Interviewer: The target is an ABM domain-containing protein from an Acidobacteriota bacterium, and the binder is a nanobody. Which surface of the target does the nanobody cover?
Target sequence: MTAVIALVWMFDVRPDMTHDFERFYGADGDWTALSRRSRSFLGSSFLKDIASSSRYLLVEYWGEMVVYEKHVASFEKAIEALQRERDRFVLRMDAVGVFNALDTPDRKGPTWSRRGG
Starting nanobody sequence: EVQLVESGGGLVQPGGSLRLSCAASGVTSSNYAMGWFRQAPGKGREFVATHDRSGGLFRTNYADSVKGRFTISRDNAGNSVYLQMNSLRAEDTAVYYCLFHDGGFSRRAEDYDYWGQGTQVTVSS

Here is the predicted structure of the unmutated complex.
């Protein structure tokens, strides 16, 4: 079984642009649409800080780091354009790190929920 | 511990050009921002430009006041950053500080823990 990796970012977002930021990384957003071009993209957890209405954490799940790196290289110009759009909303963006996604007990929530048809 | 060495400041006439350099040592992360803030006499620190490599992606950010005139770049090794300043104006006169942030870019001065000692840029006829 190949280990799933998680790429984690933290953002401080301009308070008057949080709606645009949430759309950008949301399920129908342009960033998510580009990530979905790769079969190794396994989804994301997009989290808003309870204590701060302008702070977010993004966790993207990928099957392999090398495939993520090839995805970035293959779509470099498109990613650069999306980054320029995203950066208009953002005061601070940190790459928190890259992690192995370890097995955990049953998970219930948006990431693991399935809807009937 | 990150250490920053900057150079390239000086006196120049309006419309002239200068190139600032900053070399970083002690860098242990592949995801960091380097760039420039400036401080004019009696003013607060103002964001100028950053170049960062976050999540394997390169990007640049500029203050609106310098877009089209200033270009930030990084060398092949990635540990030095340069600011090419063209079409300089009197209002560009300031001390320019090189900065480093582990993890990515920020437009806020308080988010940067590592700062150079500054290099004076003076634009005067």
């Amino acid at each position: 079984m190949t280990a799933v990796i998680a790429l984690v970012w933290m953002f401080d977002v301009r308070p008057d642009m949080t709606h645009d930021f949430e759309r950008f990384y949301g399920a129908d957003g342009d960033w998510t649409a580009l990530s979905r071009r790769s079969r190794s993209f396994l989804g994301s957890s997009f989290l808003k800080d309870i204590a701060s209405s302008s702070r977010y954490l993004l966790v993207e799940y990928w099957g392999e780091m090398v495939v993520y790196e090839k995805h970035v290289a293959s779509f470099e110009k498109a990613i650069e354009a999306l980054q320029r759009e995203r950066d208009r909303f953002v005061l601070r963006m940190d790459a928190v790190g890259v992690f192995n996604a370890l097995d955990t007990p049953d998970r219930k929530g948006p990431t693991w929920s399935r809807r009937g048809g | 511990e990150v250490q920053l060495v900057e150079s390239g400041g000086g006196l120049v006439q309006p419309g002239g050009s200068l190139r600032l350099s900053c070399a970083a040592s002690g860098v242990t992360s592949s995801n960091y921002a380097m760039g420039w803030f400036r401080q004019a006499p009696g003013k607060g620190r103002e964001f100028v430009a950053t170049h960062d490599r976050s999540g394997g992606l390169f990007r640049t950010n500029y203050a609106d006041s310098v877009k089209g005139r200033f270009t930030i770049s990084r060398d092949n090794a990635g540990n030095s950053v340069y600011l090419q300043m063209n079409s300089l104006r009197a209002e560009d006169t300031a001390v320019y500080y090189c900065l480093f942030h582990d993890g990515g870019f920020s437009r806020r001065a308080e988010d940067y823990d590592y700062w150079g000692q500054g290099t004076q840029v003076t634009v005067s006829s």

Designer: It covers a mostly greasy sheet with a charged rim. Target strands supply L7, V8 and W9 on one side and L91 through V98 on another, while nearby helices add W31, Y68 and V72, then Q83, R84, R86 and D87. In the starting design, CDR2 reaches the helices: L57 rests against V72, I79 and Q83, and R59 forms a salt bridge with D87. CDR3 runs along the target strand, sharing backbone hydrogen bonds at L91, M93 and A95, and its R108 and D111 pair with the target's D12 and R92. Numbering is sequential along each chain. Structures and outcomes alike are computed, not measured: each effect comes from comparing how a structure prediction model scores the interfaces.

Interviewer: Take the variant G56W/F105D/D111L. What does it do to the starting parent?

Designer: It is expected to hurt badly, so the parent stays. G56, in CDR2, has no lasting contact to lose. In CDR3, F105 sits against D87, V90 and M93, and D111 holds a salt bridge with R92. The variant has no reliable predicted pose, so its new contacts can't be read. One plausible problem is that D111L removes the charge that pairs with R92, but the three mutations can't be separated.

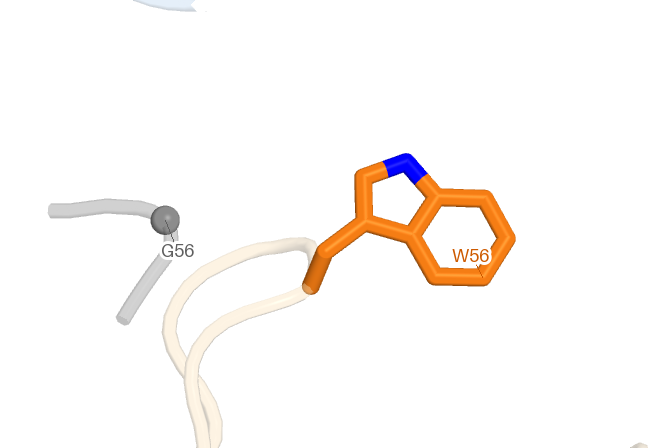
Close-up of G56W, old side chain gray and new one orange, with the variant laid onto the earlier design's pose; no target residue is close enough to be drawn in blue. These views use one predicted model apiece and draw its polar contacts as dashes; a bond that most other predictions lack is treated as absent in the text.

Interviewer: And S106A, a single mutation in CDR3?

Designer: This one is expected to hurt, though less severely, and it isn't kept. The side chain of S106 hydrogen-bonds to the backbone of L91 and touches R92. Alanine has no hydroxyl to make that bond, which probably explains the loss, although the variant's own pose is too uncertain to show what replaces it.

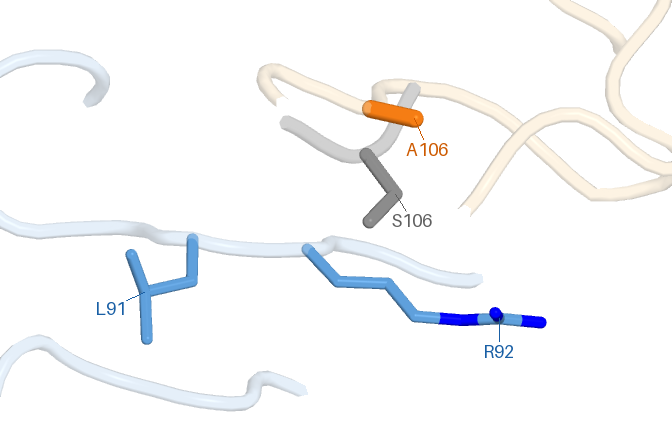
Close-up of S106A with target residues L91 and R92.

Interviewer: Next is R59G/F105W, still on the starting parent.

Designer: No real change is expected, and the parent stands. W105 keeps everything F105 has: contact with D87, V90 and M93, plus the shared backbone bonds with M93. G59 gives up the salt bridge with D87 and the contact with M93. Perhaps that costs little here because R59 also sits near R86, a like charge, but the pairing of mutations leaves this open.

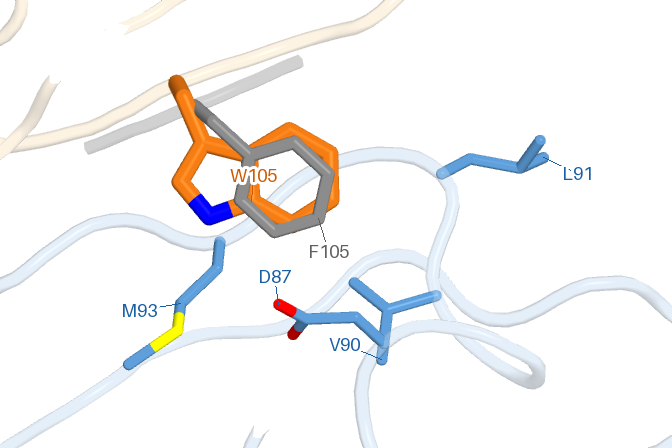
Close-up of F105W with target residues D87, V90, L91 and M93.

Interviewer: Now G55N, in CDR2. What does glycine do there, and what does asparagine do instead?

Designer: G55N is expected to help by a large margin, and it becomes the new parent. G55 offers only a backbone hydrogen bond to Y68. N55 keeps that bond, adds a side-chain hydrogen bond to the backbone of V8, and settles against L7, W9 and V98. Glycine has no side chain to do any of this, which is the likely reason for the gain. It comes even though F105 loses its contacts with D87 and M93, and L57 trades I79 for W31.

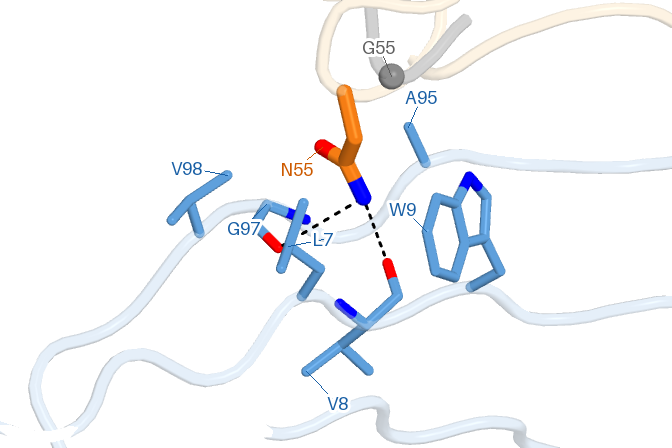
Close-up of G55N with target residues L7, V8, W9, A95, G97 and V98.

Interviewer: On that parent, try D52S/S54L/H101N.

Designer: The trio is expected to help, and it is carried forward. S54, in CDR2, hydrogen-bonds to W9; L54 bonds to W9 through its backbone and also covers M93 and A95. Position 52 has no lasting contact either way, and N101, in CDR3, loses the hydrogen bond H101 makes to D94. The greasy contact from L54 is the most visible gain, so it may be the source, but no variant here tests it alone.

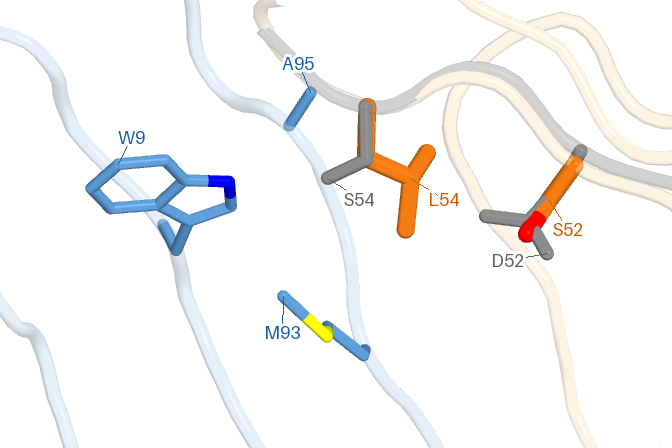
Close-up of S54L and D52S with target residues W9, M93 and A95.

Interviewer: What about F58N/R59Y/D111N on the new parent?

Designer: A large loss is expected, so the parent is unchanged. F58 bonds to Q83 through its backbone, and N58 still does. R59 touches Q83, R84 and D87 and has its salt bridge with D87; Y59 leans on Q83, R86 and M93 without one. D111 gives up its salt bridge with R92, and N111 makes only marginal contact there. Losing two charge pairs at once may be the cause, even though R107 picks up a salt bridge with D87.

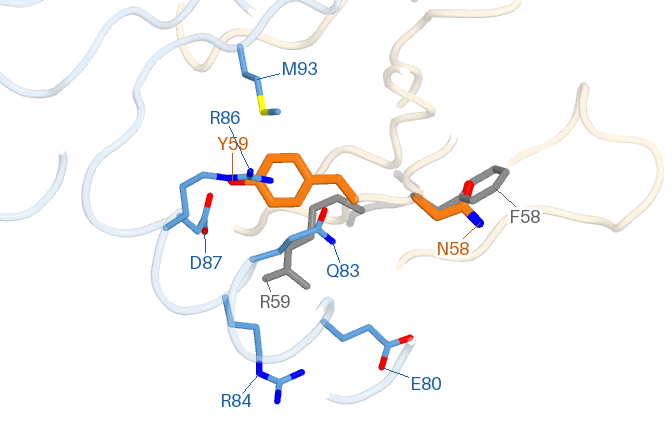
Close-up of R59Y and F58N with target residues E80, Q83, R84, R86, D87 and M93.

Interviewer: And N55I/G103D/F105Y?

Designer: It is expected neither to help nor to hurt, and the parent is kept. In this parent, N55 hydrogen-bonds through its side chain to the backbones of V8 and G97. I55 can't, but it fills the same pocket against L7, W9, A95, G97 and V98. D103 keeps the backbone bonds with A95 but sits near D94, a like charge, while Y105 gains a hydrogen bond to D87 and contact with M93. Gains and losses may cancel.

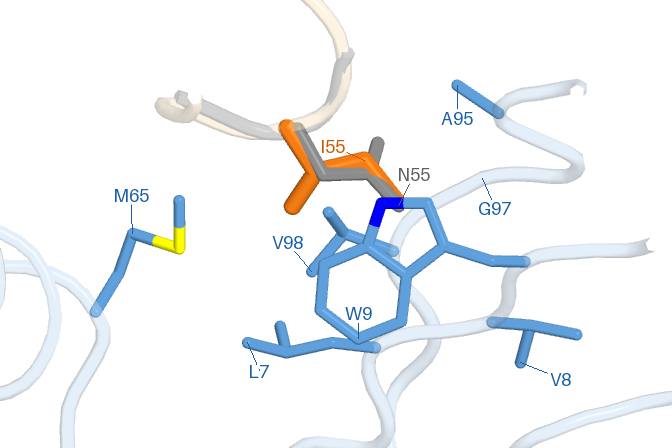
Close-up of N55I with target residues L7, V8, W9, M65, A95, G97 and V98.

Interviewer: Then G103Y alone, in CDR3.

Designer: Again, no real difference is expected, and the parent remains. G103 meets A95 through shared backbone bonds. Y103 keeps them and lays its ring against D94. That extra contact seems to add little, perhaps because an aromatic ring gains little from a charged neighbor.

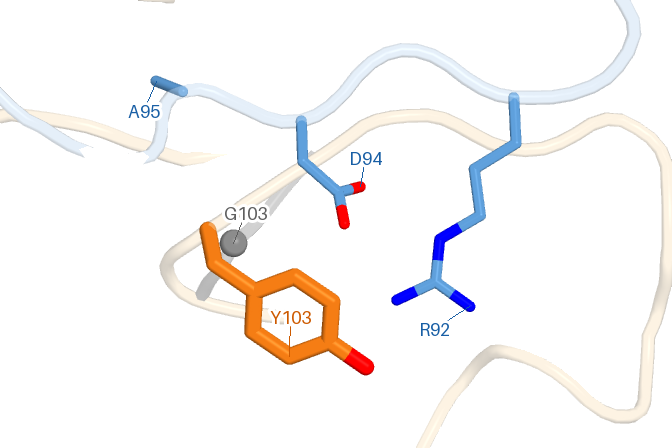
Close-up of G103Y with target residues R92, D94 and A95.

Interviewer: How does N55W/F105Y/D111E compare with the same parent?

Designer: It is expected to hurt badly and is dropped. W55 touches more of the target than N55, from L7 to V98, but loses its hydrogen bonds to V8, G97 and Y68. Around it, L54 loses its backbone bond to W9 and N31 leaves A95. E111 keeps the salt bridge with R92 but comes close to D12, a like charge. Tryptophan may simply be too bulky at 55, though the mutations arrive together.

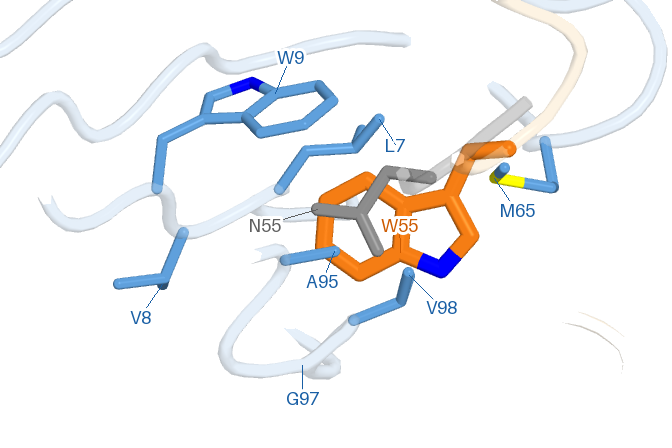
Close-up of N55W with target residues L7, V8, W9, M65, A95, G97 and V98.

Interviewer: Next, G104N/R107Y, both in CDR3.

Designer: The pair is expected to help, and it becomes the parent. G104 only grazes M93 and D94, whereas N104 rests against R92 and D94. R107 contributes backbone bonds with L91; Y107 keeps them and adds side-chain contact with L91. Larger contact from both residues is a reasonable explanation, but the credit can't be divided.

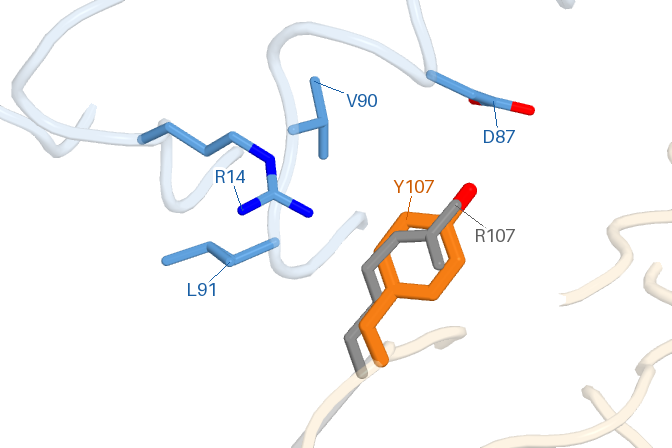
Close-up of R107Y with target residues R14, D87, V90 and L91.

Interviewer: On this parent, consider F105R/D111W.

Designer: A large loss is expected, and the parent holds. R105 has no lasting contact, so the backbone bonds F105 shares with M93 are gone. W111 still touches R92 but has no charge to pair with it. Farther off, L54 loses its backbone bond to W9 and N61 its hydrogen bond to D87. Placing an arginine near the positive R92 may add to the trouble.

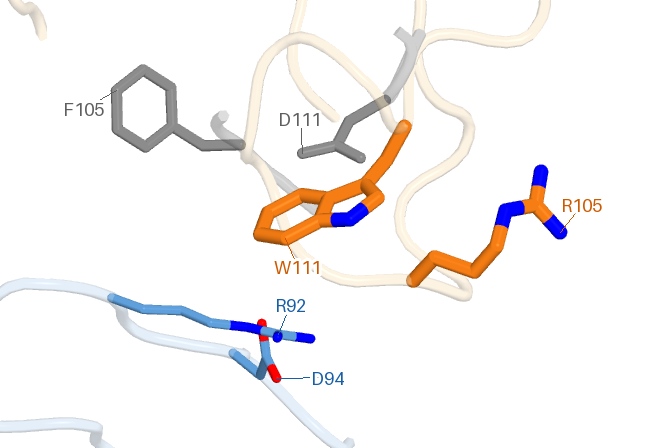
Close-up of F105R and D111W, the old binder laid onto the new pose, with target residues R92 and D94.

Interviewer: What if position 55 goes back to glycine, as N55G?

Designer: That is expected to hurt badly, so N55 stays. This single mutation removes the side-chain bonds to V8 and G97 and the contact with V98, leaving only a light touch on W9, Y68 and A95. L54 also loses its bond to W9, and L57 moves off W9 and W31 toward I79 and Q83. The missing side chain is the likely cause.

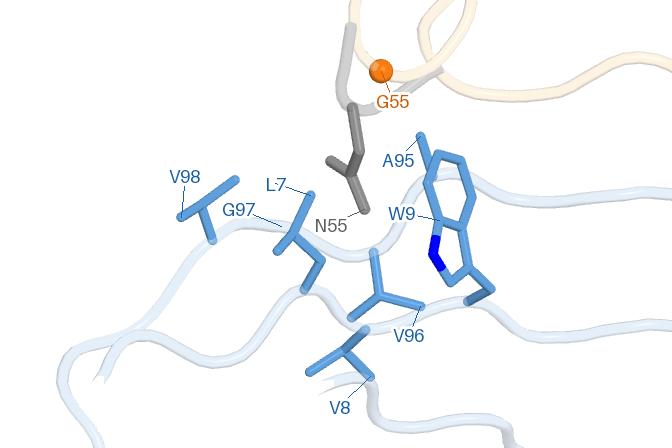
Close-up of N55G with target residues L7, V8, W9, A95, V96, G97 and V98.

Interviewer: And N55D, which is almost the same size as asparagine?

Designer: It is expected to hurt, if less than glycine does, and the parent is kept. D55 finds a salt bridge with R86 and a hydrogen bond to Q83, but gives up V8, G97, A95 and V98. L57 again leaves W9 and W31, and F58 loses its backbone bond to Q83. A negative charge probably suits this greasy pocket poorly.

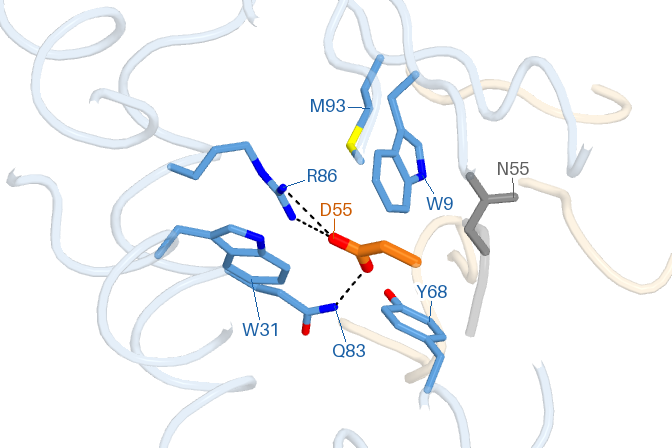
Close-up of N55D, the old binder laid onto the new pose, with target residues W9, W31, Y68, Q83, R86 and M93.

Interviewer: Now L54W, a larger greasy side chain beside it.

Designer: Expect a large loss; the parent is unchanged. L54 covers M93 and A95 and bonds to W9 through its backbone. The variant's pose is unreliable, so the contacts don't show what goes wrong, though tryptophan's bulk is a fair suspect.

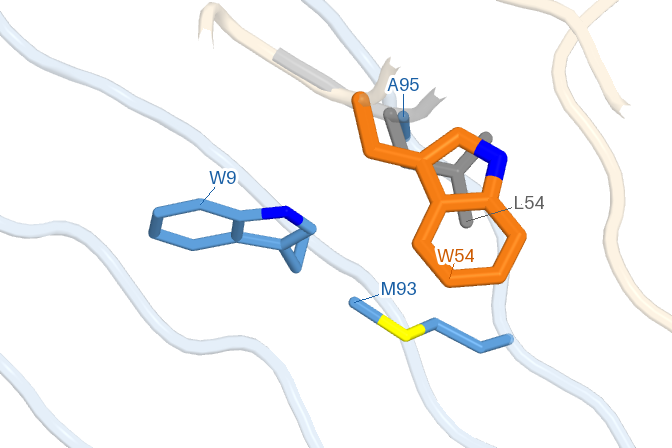
Close-up of L54W with target residues W9, M93 and A95.

Interviewer: And F105Y/Y107N?

Designer: It is expected to hurt, and the parent is kept. The contacts don't explain why: Y105 keeps the backbone bonds with M93, and N107 keeps both its backbone bonds and its touch on L91.

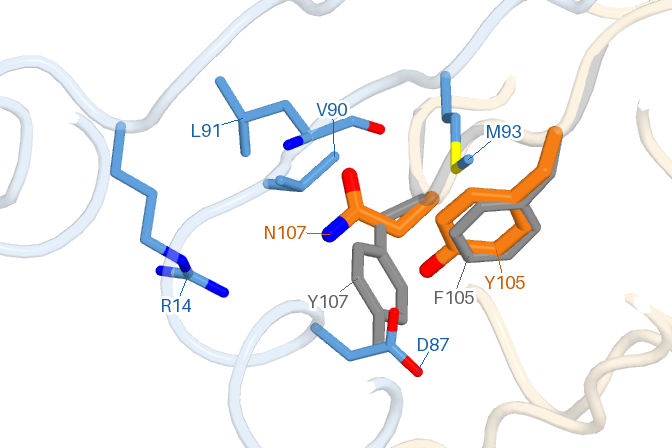
Close-up of Y107N and F105Y with target residues R14, D87, V90, L91 and M93.

Interviewer: Which design comes out best overall?

Designer: The current parent, which carries G55N, D52S/S54L/H101N and G104N/R107Y. It is predicted to bind far better than the starting design.
Best design sequence: EVQLVESGGGLVQPGGSLRLSCAASGVTSSNYAMGWFRQAPGKGREFVATHSRLNGLFRTNYADSVKGRFTISRDNAGNSVYLQMNSLRAEDTAVYYCLFNDGNFSYRAEDYDYWGQGTQVTVSS

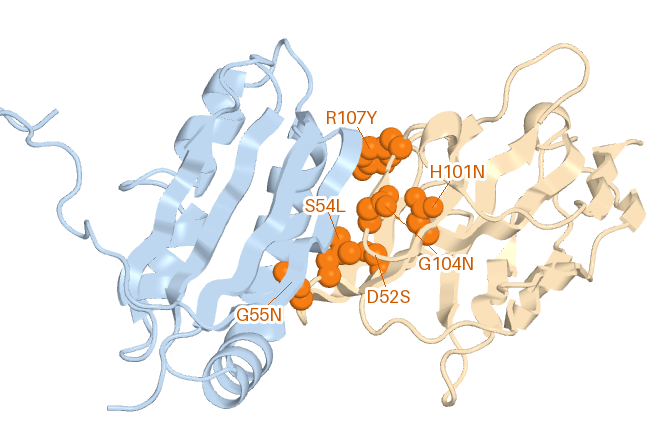
The whole final complex, target pale blue and binder pale orange, with the side chains that differ from the start shown as orange spheres.

Interviewer: So what does this target want from a binder?

Designer: The predictions favor a mid-sized, uncharged side chain at 55, set among W9, A95 and V98. Asparagine is the best supported; glycine and aspartate each lose alone, tryptophan loses in company, and isoleucine holds even only alongside other mutations. At 54, leucine suits M93 and A95, while tryptophan is best avoided. In CDR3, S106 is worth keeping for its bond to the backbone of L91, and 103 tolerates tyrosine. Every variant that changes D111 is expected to do badly, even with glutamate, so keeping that partner for R92 looks wise, though it never changes alone. At 105, an aromatic residue looks safer than a charged one, and N104 with Y107 is favored as a pair. R59 is less clear: its salt bridge with D87 looks useful, yet losing it alongside F105W costs nothing in the early parent. Whether any of these designs really binds remains unknown.